Q: The target is the outer membrane protein (OmpH-like) from Halarsenatibacter silvermanii: MLVAGVLLGPAVTAQADNLEVATVDMQEVLMVHPSIMDAQQQIQEEQMEMMAELEDMDEEEAAMQQQQMQQQLQQMQQDLLEDAIADVETDIEDIAAELGYNVVLNSEGIVSGEENLDSVDITEDIMEEFNGDAEDMQPEL

The starting minibinder is: SPRKKIIIQILDQMLPNNKRLFKIAKRRAKKGRKKKYDSLKEQLKQQLQQILEFVEKIDGLDEIKEEIEELLEEVEN

Computed backbone of the complex, before any changes:
Amino acid sequence: MLVAGVLLGPAVTAQADNLEVATVDMQEVLMVHPSIMDAQQQIQEEQMEMMAELEDMDEEEAAMQQQQMQQQLQQMQQDLLEDAIADVETDIEDIAAELGYNVVLNSEGIVSGEENLDSVDITEDIMEEFNGDAEDMQPEL
Amino acid sequence: SPRKKIIIQILDQMLPNNKRLFKIAKRRAKKGRKKKYDSLKEQLKQQLQQILEFVEKIDGLDEIKEEIEELLEEVEN
């Protein structure tokens, strides 16, 4: 039995890995991401609750609790936004990888030299995925 | 009054974020994302109405109340 292995095999040249850079306008994409919107709504609900508590205090009680309430609010805002931003960064990383990019830069963080960078702005591609435009659920019935 | 000052500080933190989100939502609707804009618009309307109901109960917040009412009118248009 002769196996013609010597005659097989056009050479398959592996393509060298390249640096594929995308840029994203983080201010725009953050503000419309569902996790950011949910965090901001929760922050508002807590702010409203804190204002309602303040309305039930007299001025001496409010003055005594002012610093603690402001620190509590600031810590909650930081925690909720940090979690939501991590979700955004994960989603951006996944979308960019699907599009063929292996580095993502915040376009507002580039101080100089962007014109020398062979990069592609994918802000609109990210916005389409965050807004759910790829899939549209229609009400039945 | 310290109580009212704190309340005003909280309100001053809330409204700029609502305005920024509305501006972004309108820009997205202009680009043909109408369904997402309608969803964002409704969320903004509900958030602003909650704030307005609270502010209407407090004396001395007329400027903030007027600002909220103007923004609600813009959202509904």

A: All structures and binding effects here are computed estimates, untested by experiment.

Q: Would Pro2His + Ile7Tyr + Arg28Ile in the binder likely compromise its hold on the target?

A: Unlikely; the hold probably stays about the same. Binder His2 and Tyr7 add hydrogen bonds to target Glu59 and Glu55, respectively, while Ile28 gives up salt bridges to target Glu28 and Glu124. Gains and losses may cancel, and the starting design remains the baseline.

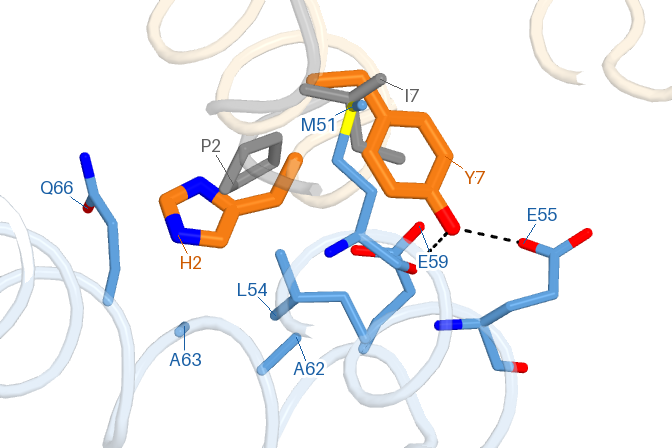
Ile7Tyr and Pro2His near target Met51, Leu54, Glu55 and Glu59, with old side chains gray, new ones orange and target residues blue. Here and below, any dashes link polar atoms that lie close in one sampled model; only those that persist from model to model count as bonds in the text.

Q: Does the Arg28Leu variant enhance binding?

A: Yes, it is predicted to, and it becomes the baseline. In the binder's first helix, Arg28 paired with target Glu28 and Glu124 and rested on Met127. Leucine only grazes target Val32 and Met127. Such light contact hardly explains the gain, though this greasy patch may prefer an uncharged neighbor.

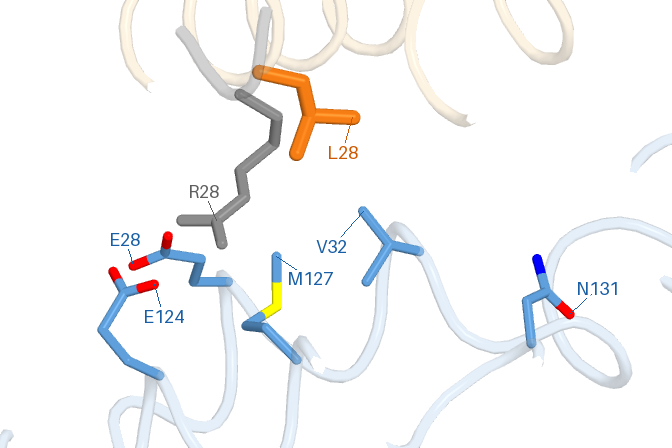
Arg28Leu near target Glu28, Val32, Glu124 and Met127.

Q: Is binding preserved, improved or reduced following Pro2His + Asn18Ala + Leu21Tyr + Arg33Lys?

A: Preserved, by prediction, so the baseline stands. Binder Lys33 keeps arginine's salt bridge to target Glu124, and His2 adds hydrogen bonds to target Glu59 and Gln66. Binder Tyr21 touches target Met31 instead of Met37, while Ala18 loses only a faint contact.

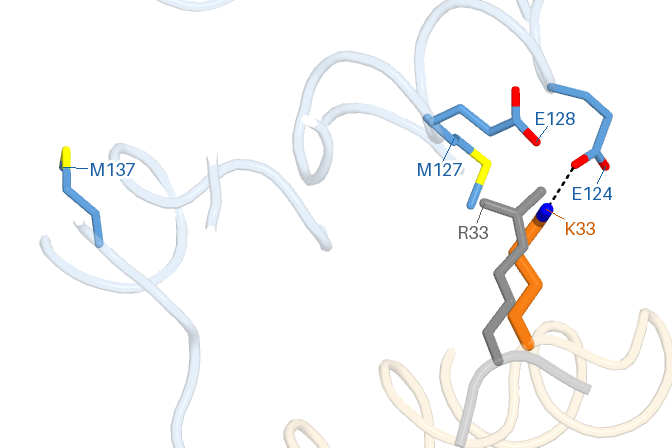
Arg33Lys near target Glu124, Met127, Glu128 and Met137.

Q: Would Arg33Phe + Gln47Asn + Ile58Lys help or hurt the interaction?

A: Help, in the model, and all three carry forward. In the loop after the binder's first helix, Phe33 trades the salt bridge to target Glu124 for packing against Met127, Glu128 and Asn131, while still touching Met137. Binder Asn47 adds a hydrogen bond to target Gln41, and Lys58 stays against target Glu55. Covering methionines with an aromatic ring plausibly helps, but no change is isolated.

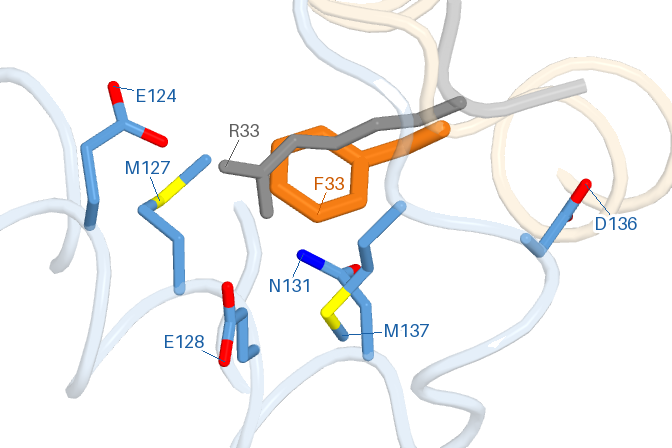
Arg33Phe near target Met127, Glu128, Asn131 and Met137.

Q: Would Arg3Tyr + Ile7Thr + Met14Tyr + Phe54Leu likely compromise the hold?

A: Yes, likely severely, and the candidate is dropped. The model cannot place it reliably, so its contacts are unknown. In the baseline, binder Arg3 forms a salt bridge with target Glu59, while Ile7, Met14 and Phe54 all surround target Met51. Reshaping so much of that cluster may be the problem.

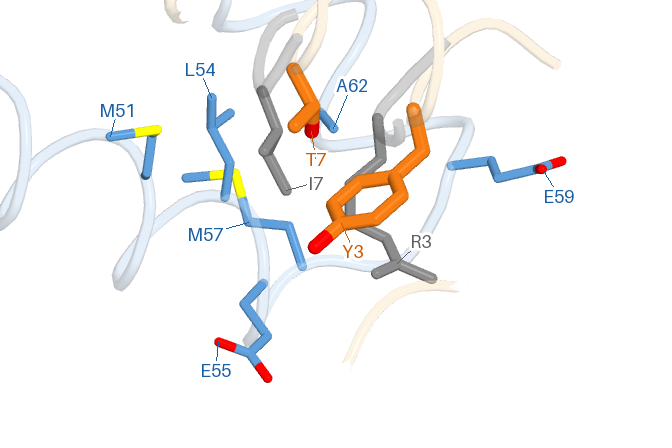
Arg3Tyr and Ile7Thr near target Met51, Leu54, Glu55 and Glu59.

Q: Does Pro2Val + Arg3Lys + Lys35Gly + Lys36Leu enhance binding?

A: Yes, predicted binding improves, making this the baseline. At the start of the binder's second helix, Leu36 packs against target Val32 and Phe130, hydrophobic partners that lysine did not engage. The backbone of binder residues 34 to 36 now hydrogen-bonds to target Asn131, perhaps helped by glycine's small size.

At the binder's tip, Val2 adds a backbone hydrogen bond to target Glu59. Binder Lys3 loses the salt bridge there but bonds to the backbone of target Glu55 as well as Met57. Either site could supply the gain.

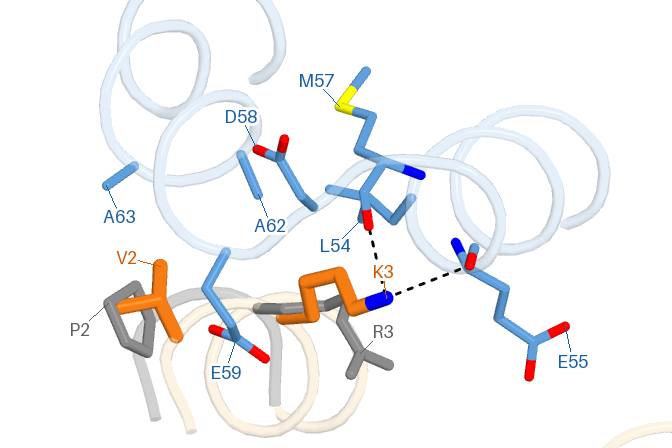
Arg3Lys and Pro2Val near target Glu55, Met57, Glu59 and Ala63.

Q: How does binding fare after Ile7Trp + Phe33Arg + Lys34Leu + Gly35Tyr?

A: It is predicted to weaken, so the baseline stays. Binder Arg33 replaces the ring's packing with a salt bridge to target Glu128. Binder positions 34 and 35 lose their backbone bonds to target Asn131, and Leu36 leaves target Val32 and Phe130. Binder Trp7 gains a hydrogen bond to the backbone of target Met51, which apparently cannot compensate.

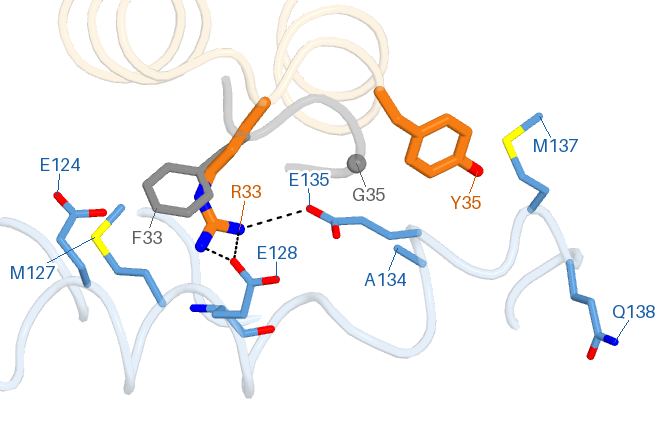
Phe33Arg and Gly35Tyr near target Met127, Glu128 and Ala134.

Q: Would Leu40Met + Gln43Met + Glu67Gln help or hurt?

A: Neither, really, in the model, and none is kept. Both new methionines in the binder's second helix lie against target Met37, as their predecessors did. Binder Met40 also reaches target Val32, while Met43 loses a hydrogen bond to the target's backbone. Binder position 67 has no lasting contact.

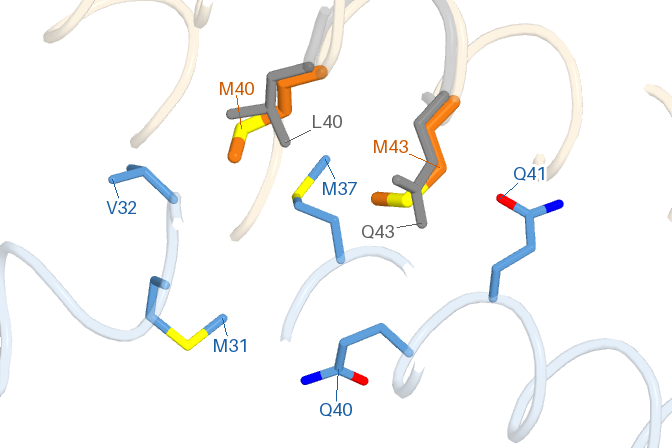
Gln43Met and Leu40Met near target Val32, Met37 and Gln41.

Q: Would Ile6Met + Asn18Arg + Gln43Met likely loosen the hold?

A: Yes, probably by a lot, so the baseline remains. The contacts say little about why. Binder Met6 still meets target Leu54 and Gln66, and Arg18 gains a hydrogen bond to target Gln44, although binder Lys34 loses its bond to target Asn131. Gln43Met was tolerated in the previous candidate, which casts suspicion on the other two changes.

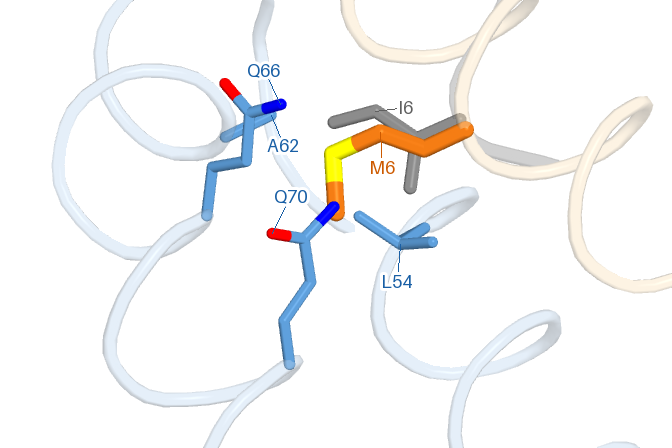
Ile6Met near target Leu54, Ala62 and Gln66.

Q: Does the Ile7Met + Met14His + Leu36Ser + Gln46Thr variant enhance binding?

A: No, predicted binding falls sharply, and it is discarded. Binder His14 hydrogen-bonds to target Gln47 but abandons Met48 and Met51. Binder Ser36 no longer reaches target Val32 or Phe130. Binder Met7 keeps isoleucine's partners, and Thr46 remains peripheral. Putting polar groups at two hydrophobic anchors is the likeliest cause.

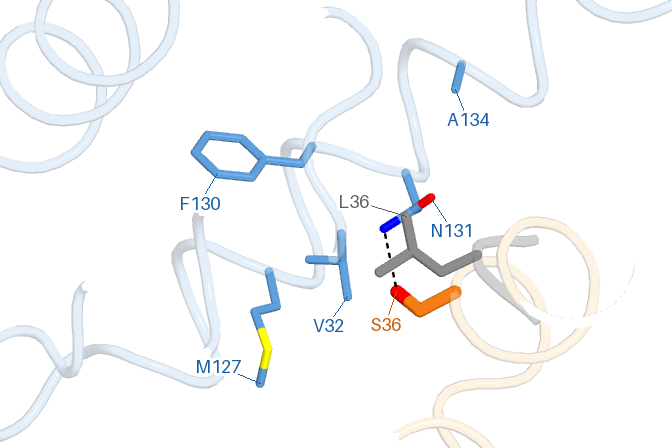
Leu36Ser near target Val32, Phe130 and Asn131.

Q: Is binding preserved, improved or reduced following Ile7Tyr alone?

A: Reduced, according to the prediction, so isoleucine stays. Binder Tyr7 touches the same target residues, Met51 and Leu54, but binder Phe54 loses contact with target Glu55. The ring may fit this spot less snugly. A similar cost could have hidden a benefit from another change in the first candidate.

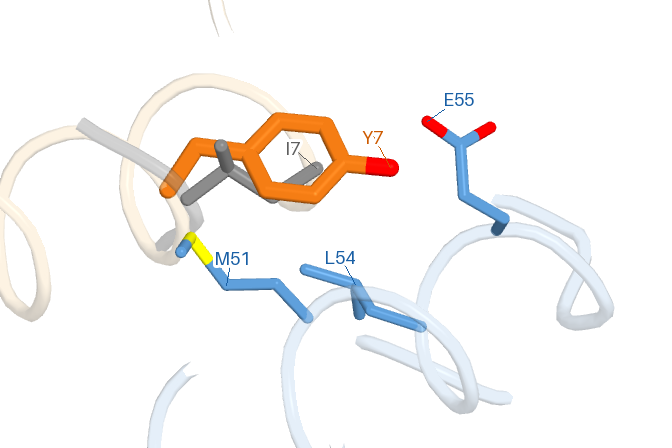
Ile7Tyr near target Met51, Leu54 and Glu55.

Q: Would Val2Ser + Ile7Val + Gln13Phe + Arg20Ser help or hurt?

A: Hurt badly, the model suggests, though it finds no trustworthy bound arrangement. The baseline stands. Binder Gln13 can no longer donate its side-chain hydrogen bond to target Gln47 once it is phenylalanine, and valine at position 7 offers target Met51 and Leu54 less surface. Binder Val2 had rested on target Ala63, while Arg20 was marginal. Blame cannot be assigned.

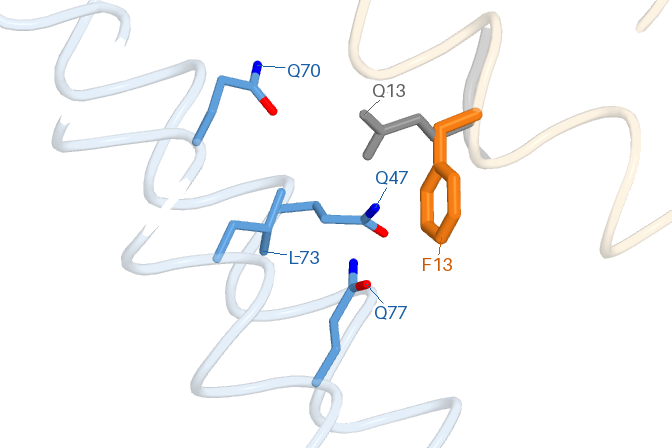
Gln13Phe, with the variant overlaid on the baseline's pose, near target Gln47, Gln70 and Leu73.

Q: Would Lys5Gln + Ile24Thr + Glu69Lys likely compromise the hold?

A: Unlikely; it probably stays level, and the baseline is retained. Binder Thr24 touches target Met31 as isoleucine did, perhaps because it shares the branched shape. Binder positions 5 and 69 have no steady partner.

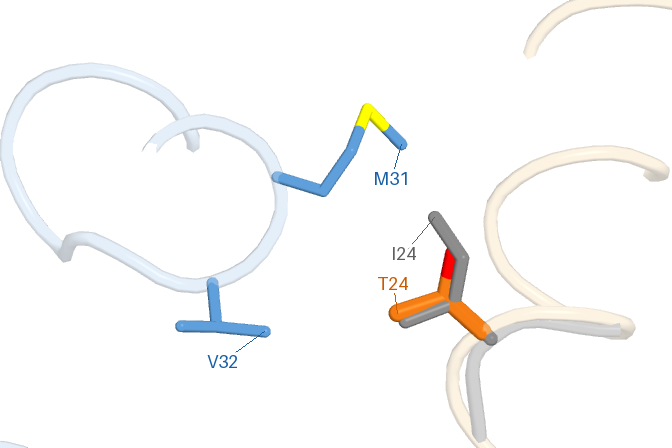
Ile24Thr near target Met31 and Val32.

Q: Does Glu42Asn enhance binding?

A: No, predicted binding is essentially unaltered, so it is not adopted. Neither side chain engages the target from this spot on the binder's second helix.

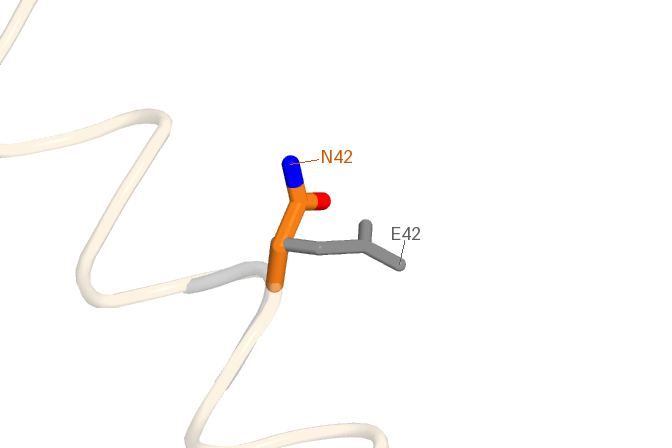
Glu42Asn, with no target residue close enough to draw.

Q: What happens to binding with Asp59Glu?

A: It is expected to be preserved, leaving the baseline in place. This binder loop position keeps its charge and stays off the interface. Elsewhere, binder Lys31 regains a salt bridge to target Glu124, without evident benefit.

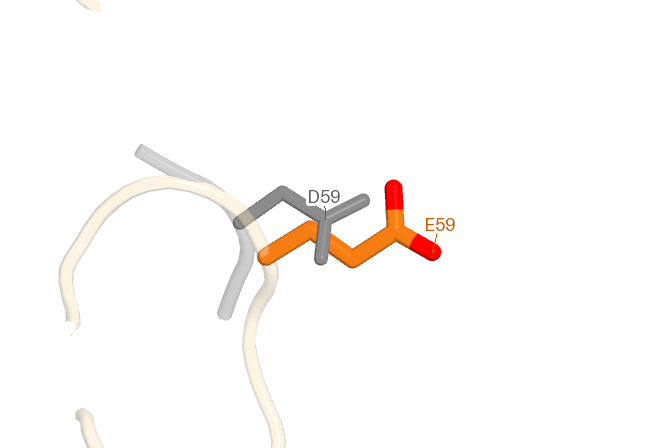
Asp59Glu, with no target residue within drawing range.

Q: Would Gln50Glu help or hurt?

A: Neither, by prediction, and it is not kept. Binder Glu50, on the second helix, hydrogen-bonds to target Gln44 as glutamine did, probably because both can accept such a bond.

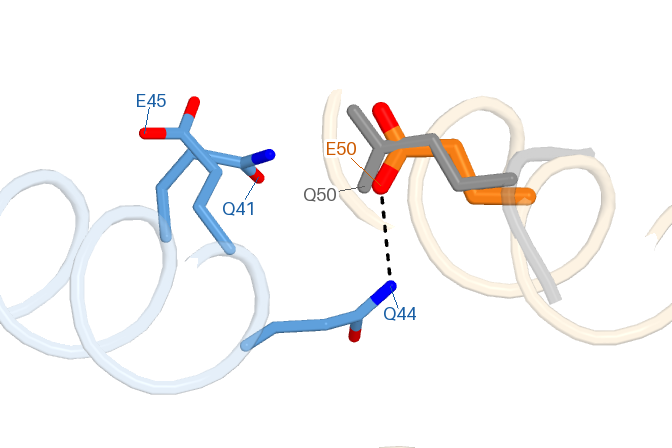
Gln50Glu near target Gln41, Gln44 and Glu45.

Q: Which design is best overall?

A: The one carrying Pro2Val + Arg3Lys + Arg28Leu + Arg33Phe + Lys35Gly + Lys36Leu + Gln47Asn + Ile58Lys. It is predicted to bind far better than the start, with a confidently modeled interface: SVKKKIIIQILDQMLPNNKRLFKIAKRLAKKGFKGLYDSLKEQLKQNLQQILEFVEKKDGLDEIKEEIEELLEEVEN

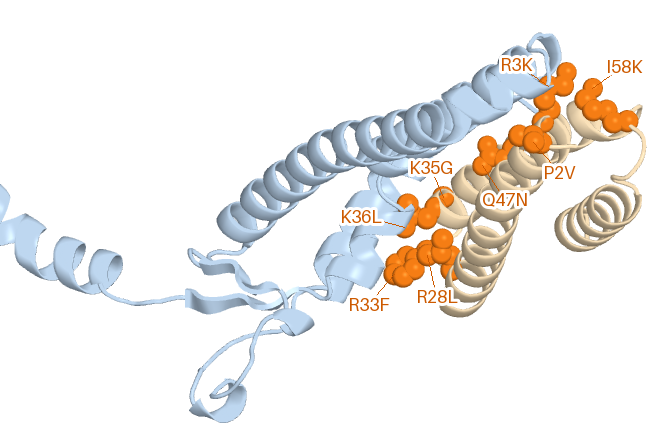
The final complex, with the target pale blue, the binder pale orange and side chains that differ from the start as orange spheres.

Q: What does this target want from a binder?

A: The predictions favor hydrophobic cover at two sites. Binder Ile6, Ile7, Ile10, Met14 and Phe54 cover the target stretch containing Met48, Met51 and Leu54. Binder Leu28, Phe33 and Leu36 cover the patch around target Val32, Met127 and Phe130, where they outperform the original charged set.

The favored polar contacts often involve backbone: binder Val2 and Lys3 bond to target Glu59, and binder residues 34 to 36, with glycine in the middle, bond to target Asn131. Binder positions 24, 40, 43 and 50 appear more forgiving.

The predictions argue against tyrosine at binder position 7. Less firmly, since these changes came in groups, they discourage polar residues at 14 and 36 and bulk at 35. Above all, they give little reason to trade hydrophobic packing for an extra salt bridge.